Q: What are the target and the starting design, and how do they sit together?

A: The target is the Ribonuclease R winged-helix domain-containing protein from the DPANN group, possibly just one domain of it.

Target: MIKEADNLRKNILKIIQKNANPISTQDISTELQKPWHSIQTRCLRLQIENKITGFRVGRINLWQAK

Starting design, a 79-residue minibinder: DEDLEDEFDDFFWRMFRKVTEGSASASELRKAQRQFRKKIRKFERRARDKSGVSRVEHIIVHADEFLDDLIALAERKAD

The two are predicted to dock like this:
């Protein structure tokens, strides 16, 4: 099975890992210049895979390294 | 649109909590998917232009992919 070489997923994980504080989907979207839903989908998958932790403040999704 | 994002976020967190904090079955998750599709269809009708319709369709595809991952997680937790 081809493990998808998803550069966006790698870059999202790097951004989350380098930040000391949680970072929102919108902030990641702005930094990488990629659509919000593209970022959100990958963050949700990373959370299900237990590679990042997510939580919600109001309607804002925040992501942080494990 | 922010309304569509809110509907998706509500769906995601409800389903994620049901799997991680409860013992939601695949059947329960698929029922929730059908209910979400019904709810989101009102946004599709209100949109009535190509951009709004495309965005609703994207959300539905995204929710379907997310549900597949959640079902896999729920099955791992069950045994």
């Amino acid at each position: 099975m081809i493990k998808e070489a998803d550069n966006l997923r790698k870059n999202i994980l790097k951004i989350i890992q380098k930040n000391a504080n949680p970072i929102s989907t919108q902030d990641i979207s702005t930094e990488l210049q990629k659509p919000w839903h593209s970022i959100q989908t990958r963050c949700l998958r990373l959370q299900i895979e237990n590679k990042i932790t997510g939580f919600r403040v109001g309607r804002i999704n925040l992501w942080q390294a494990k | 649109d922010e309304d569509l994002e809110d509907e998706f976020d509500d769906f995601f967190w409800r389903m994620f909590r049901k799997v991680t904090e409860g013992s939601a079955s695949a059947s329960e998750l698929r029922k929730a998917q059908r209910q979400f599709r019904k709810k989101i269809r009102k946004f599709e009708r209100r949109a009535r232009d190509k951009s709004g319709v495309s965005r609703v369709e994207h959300i539905i595809v995204h929710a379907d992919e997310f549900l597949d991952d959640l079902i896999a997680l729920a099955e791992r937790k069950a045994d």

All structures and binding effects described here come from a predictive model, not from experiments. The binder's first helix lies across the target's Trp36, Leu44, Gln47 and the region around Arg56 and Arg59. Its third helix follows the target helix bearing His37, Thr41, Arg45 and Ile48.

Q: The first round changes the binder's Phe66→Lys. What happens?

A: Phe66 rests against the target's Leu44 and Ile48. The variant ranks lower, with no reliable bound pose. A charged side chain probably suits this hydrophobic patch poorly.

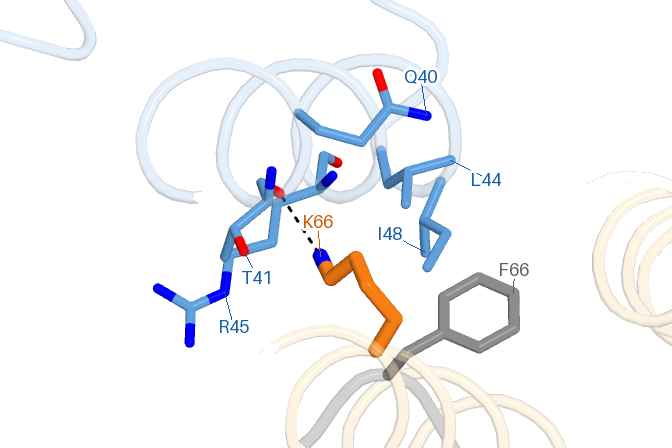
Phe66→Lys near the target's Leu44, Arg45 and Ile48, with the old side chain gray, the new one orange and target residues blue. Dashes in these pictures mark polar contacts in a single prediction; the text goes by what most predictions agree on, which may be fewer bonds.

Q: What about Glu65→His?

A: Glu65 forms a salt bridge with the target's Arg45. The ranking is essentially unchanged, and the template, meaning the best design so far, stays. His65 makes no consistent target contact, so the bridge seems dispensable, perhaps because the binder's Asp69 also pairs with Arg45.

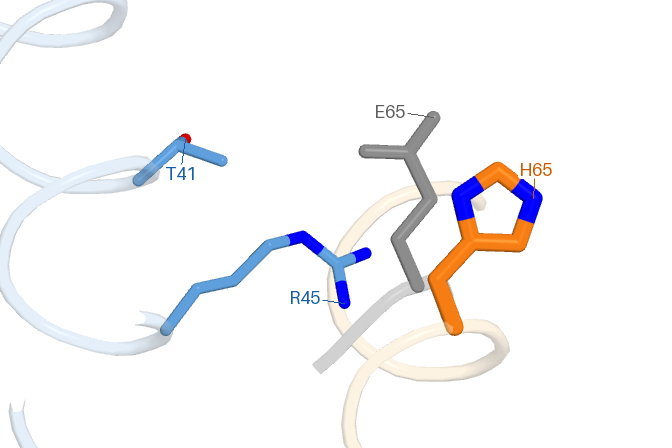
Glu65→His beside the target's Thr41 and Arg45.

Q: And Glu5→Thr together with Asp6→Asn?

A: Glu5 touches the target's Trp36, while Asp6 lies against its Arg59 in a salt bridge. The pair comes out ahead in the prediction and becomes the template. Thr5 keeps the Trp36 contact and adds a hydrogen bond to the target's His37; Asn6 still touches Arg59, without the bridge. Neutral polar groups may suit this edge, though neither change can be credited alone.

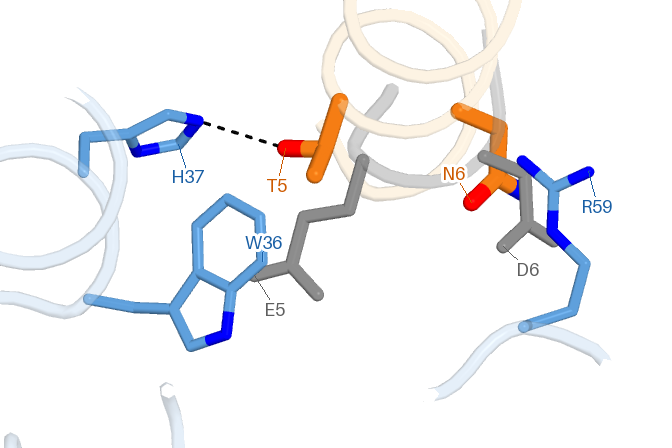
Glu5→Thr and Asp6→Asn with the target's Trp36, His37 and Arg59.

Q: How do Asn6→Lys and Asp10→Met fare together?

A: Asn6 contacts the target's Arg59, and in this template Asp10 pairs with both that arginine and Arg56. Predicted affinity decreases sharply, and the model cannot place the binder with confidence. Losing an acid and adding a base beside arginines could each contribute.

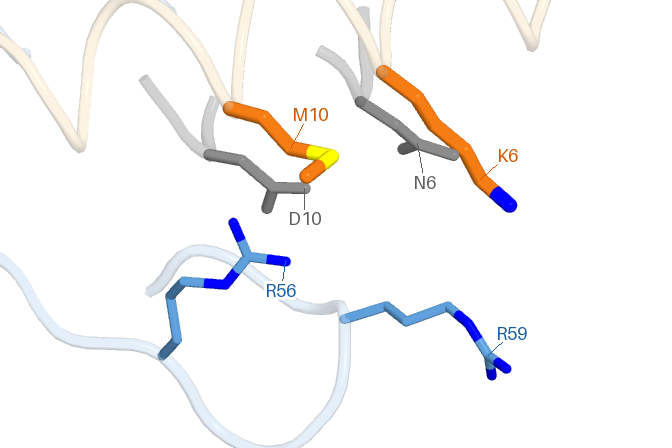
Asn6→Lys and Asp10→Met near the target's Arg56 and Arg59.

Q: What does Asp10→Arg with Asp69→Asn do?

A: Asp10 bridges to the target's Arg56 and Arg59; Asp69 bridges to its Arg45 and touches its Ile48. This variant falls far behind in the prediction, without a dependable pose. Charge repulsion at position 10 is plausible, but its share cannot be separated from that of neutralizing Asp69.

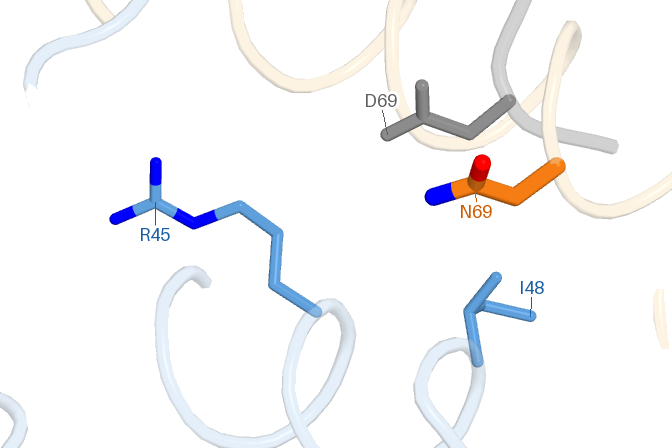
Asp69→Asn beside the target's Arg45 and Ile48.

Q: What comes of Asp9→Tyr?

A: Asp9 hydrogen-bonds to the target's Gln40 and Asn61. With tyrosine, the design is predicted to bind more weakly, and its placement is uncertain. A bulky ring probably cannot reproduce the small carboxylate's polar contacts.

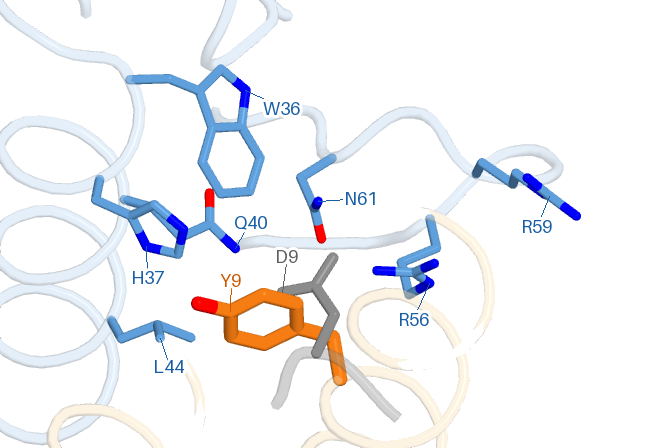
Asp9→Tyr amid target residues including Trp36, Gln40 and Asn61.

Q: How about Phe16→His?

A: Phe16 leans on the target's Gln47 and Ile48. The change ranks lower. His16 retains Gln47 but loses Ile48. Elsewhere, the binder's Ile59 gains contact with the target's His37, and its Phe8 leaves the target's Leu44. A smaller, more polar ring likely covers this surface less well.

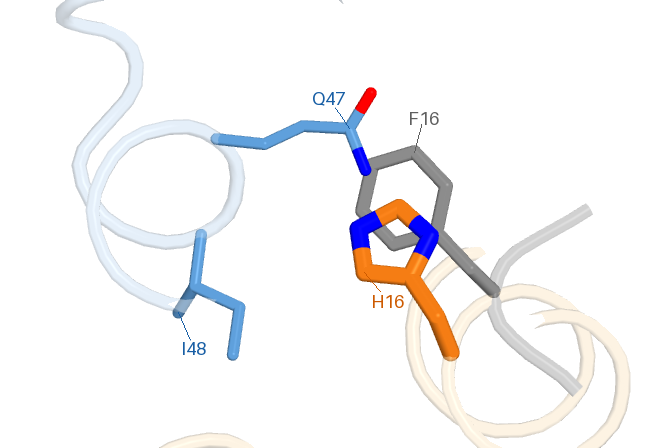
Phe16→His against the target's Gln47 and Ile48.

Q: What is the effect of Asp9→Pro?

A: This replaces the hydrogen-bonding partner of the target's Gln40 and Asn61. The design ranks much lower, and no trustworthy pose emerges. Proline cannot supply those side-chain bonds and may also distort the first helix.

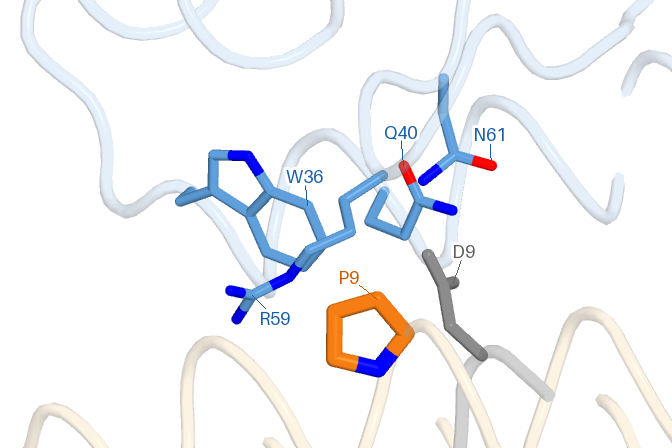
Asp9→Pro near the target's Trp36, Gln40, Arg59 and Asn61.

Q: And Asp10→Pro?

A: Asp10 holds the salt bridges to the target's Arg56 and Arg59. Predicted affinity decreases, and the binding arrangement is unresolved. The missing negative charge is a likely cause, possibly compounded by helix strain.

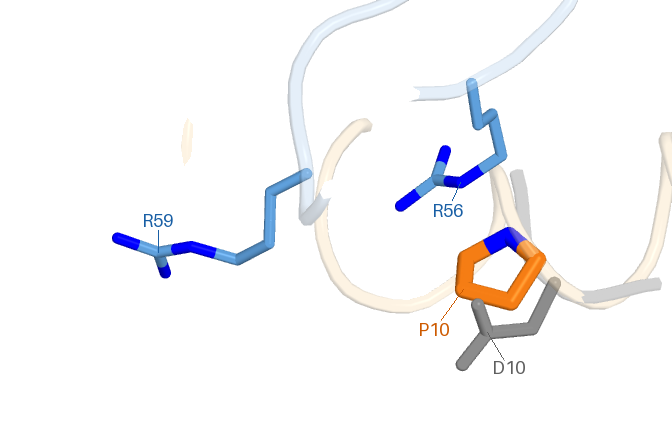
Asp10→Pro beside the target's Arg56 and Arg59.

Q: What happens with Asp9→Ala plus Trp13→Ser?

A: Asp9 bonds to the target's Gln40 and Asn61. Trp13 also hydrogen-bonds to Asn61, and spreads over the target's Gln47, Gly54, Phe55, Arg56 and Trp63. The pair is predicted to bind far more weakly, with no credible pose. Shrinking both presumably removes polar anchoring and much buried surface, though Trp13's own contribution is not isolated.

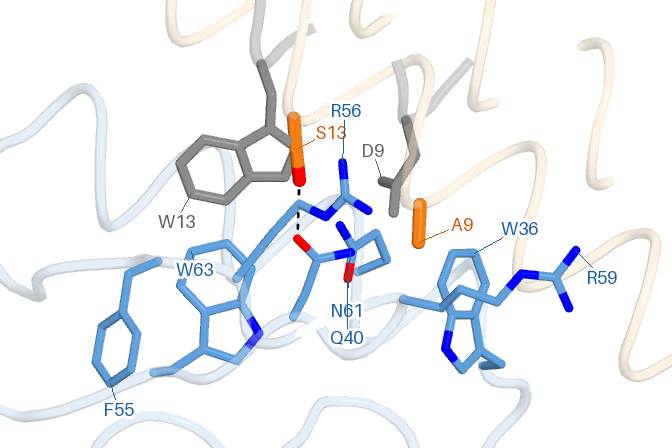
Asp9→Ala and Trp13→Ser with target residues including Gln40, Arg56, Asn61 and Trp63.

Q: Where does Phe16→Asn land?

A: The phenylalanine sits against the target's Gln47 and Ile48. Asparagine comes out behind in the prediction. It hydrogen-bonds to Gln47 and still touches Ile48, while the binder's Phe8 shifts from the target's Leu44 toward Trp36, His37 and Gln40. Taken with histidine, this suggests that a broad nonpolar face is worth more here than a polar contact.

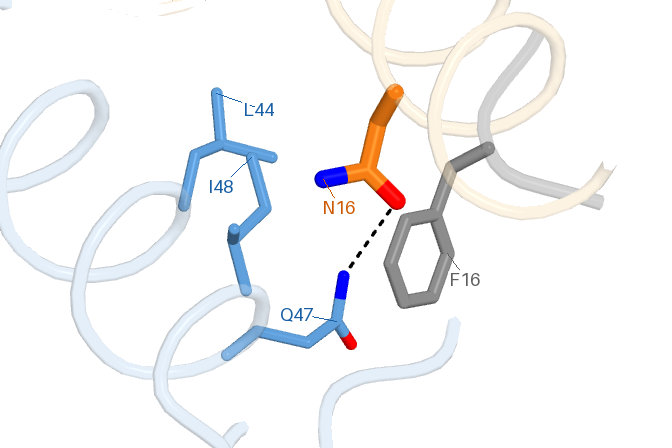
Phe16→Asn near the target's Leu44, Gln47 and Ile48.

Q: What about Asp10→Tyr?

A: Again the starting residue is the acid paired with the target's Arg56 and Arg59. The design ranks far lower and lacks a convincing pose. Every replacement tried here removes the negative charge, which is probably their shared problem.

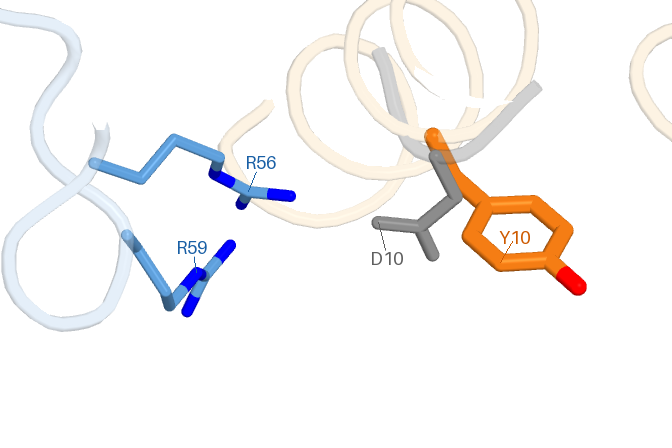
Asp10→Tyr next to the target's Arg56 and Arg59.

Q: How does Leu70→His do?

A: Leu70 nestles against the target's Ile48. Predicted affinity decreases steeply, and the model settles on no reliable complex. A polar ring may spoil this hydrophobic contact or disturb the binder's own packing.

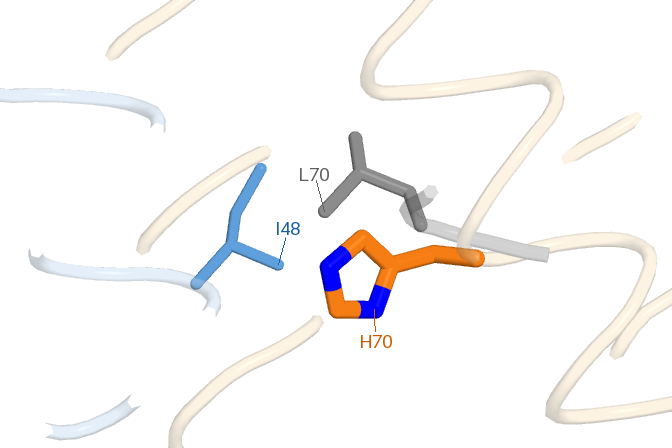
Leu70→His beside the target's Ile48.

Q: What follows from His62→Asp?

A: In the template, His62 only grazes the target's Thr41. The variant comes out far ahead in the prediction and is the new template. Asp62 hydrogen-bonds to the target's His37 and Ser38, fits against Ser38 and Thr41, and forms a salt bridge with its Arg42. A short acid seems well matched to this polar, positive site. The binder's Asp9, Phe12 and Ile59 also gain contacts with the target's Arg56, Thr41 and His37 respectively, while Phe8 loses its contact with the target's Leu44.

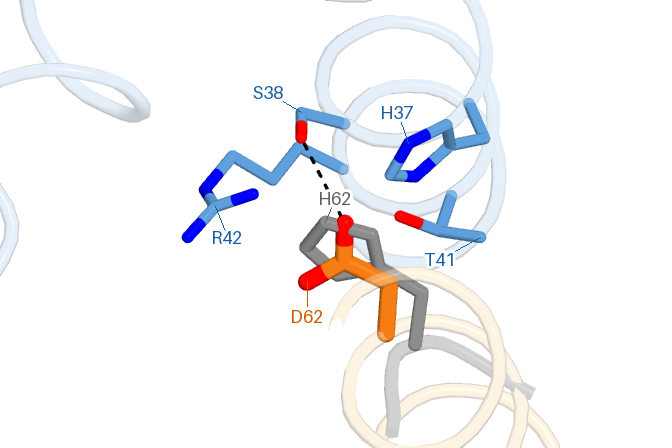
His62→Asp with the target's His37, Ser38, Thr41 and Arg42, the old binder overlaid on the new pose.

Q: And Phe12→Met combined with Asp62→Lys?

A: Phe12 contacts the target's Thr41 and Leu44, and Asp62 engages its His37, Ser38, Thr41 and Arg42. The combination ranks lower. Met12 keeps only Leu44. Lys62 touches His37 and Ser38, but loses the hydrogen bonds and brings positive charge near Arg42. Among other shifts, the binder's Leu70 parts from the target's Ile48. Repulsion and reduced packing may both matter.

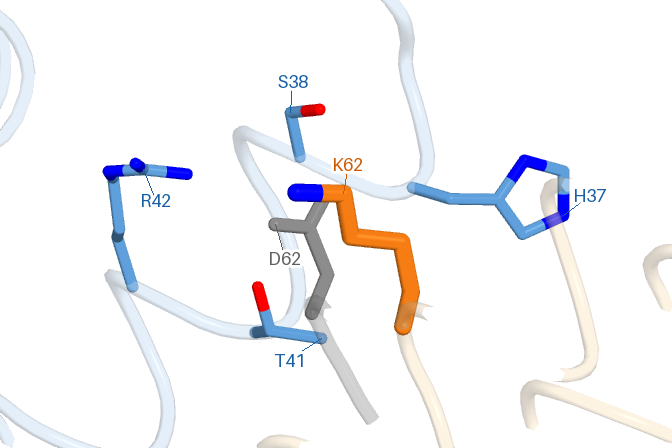
Asp62→Lys among the target's His37, Ser38, Thr41 and Arg42.

Q: What does Ala63→Val bring?

A: Ala63 just brushes the target's Thr41. With valine, the design is predicted to bind more tightly and becomes the template. Val63 hardly reaches Thr41 either, so its own contacts do not explain the gain. A subtle repositioning is possible: the binder's Phe12 and Asp62 gain packing against the target's Gln40 and His37 respectively, while Trp13 loses contact with the target's Gln47.

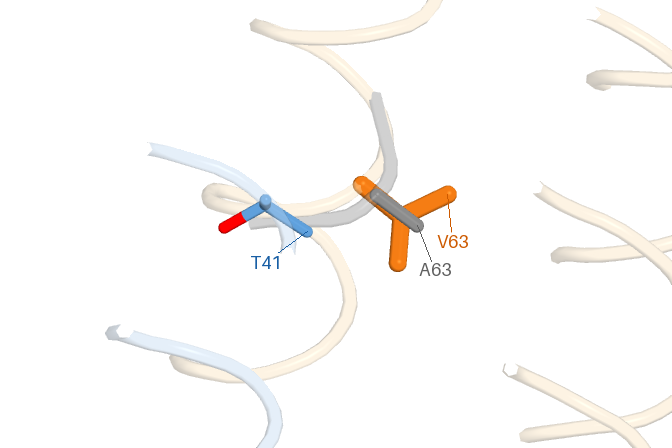
Ala63→Val near the target's Thr41.

Q: Which design is best overall?

A: The one carrying Glu5→Thr, Asp6→Asn, His62→Asp and Ala63→Val. It ranks far higher than the start, and its interface is predicted with confidence.

Final design: DEDLTNEFDDFFWRMFRKVTEGSASASELRKAQRQFRKKIRKFERRARDKSGVSRVEHIIVDVDEFLDDLIALAERKAD

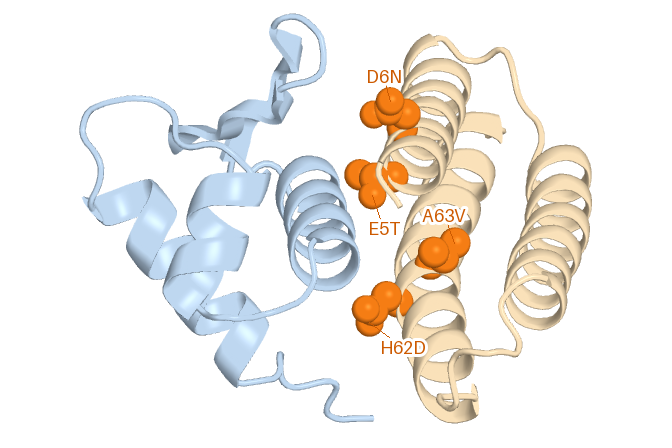
The whole final complex, with the target pale blue, the binder pale orange and side chains that differ from the start as orange spheres.

Q: What does this target want from a binder?

A: The predictions favor a hydrophobic center bordered by well-placed acids. In the center, the binder's Phe16, Phe66 and Leu70 cover the target's Gln47, Leu44 and Ile48. Phe12 and Trp13 extend that surface, though each was changed only alongside another residue.

Around it, the predictions favor aspartate at binder position 9 for the target's Asn61 and Arg56, at 10 for its Arg56 and Arg59, and at 62 for its Ser38 and Arg42. The binder's Asp69 pairs with the target's Arg45 but was never changed alone, while Glu65 appears replaceable. Thr5 with Asn6 is favored at the edge, and valine over alanine at 63.

The predictions argue against polar or charged replacements in the hydrophobic center, and against proline or tyrosine at 9 and 10. Positive charges facing the target's arginines also look unfavorable, although that evidence comes from paired changes.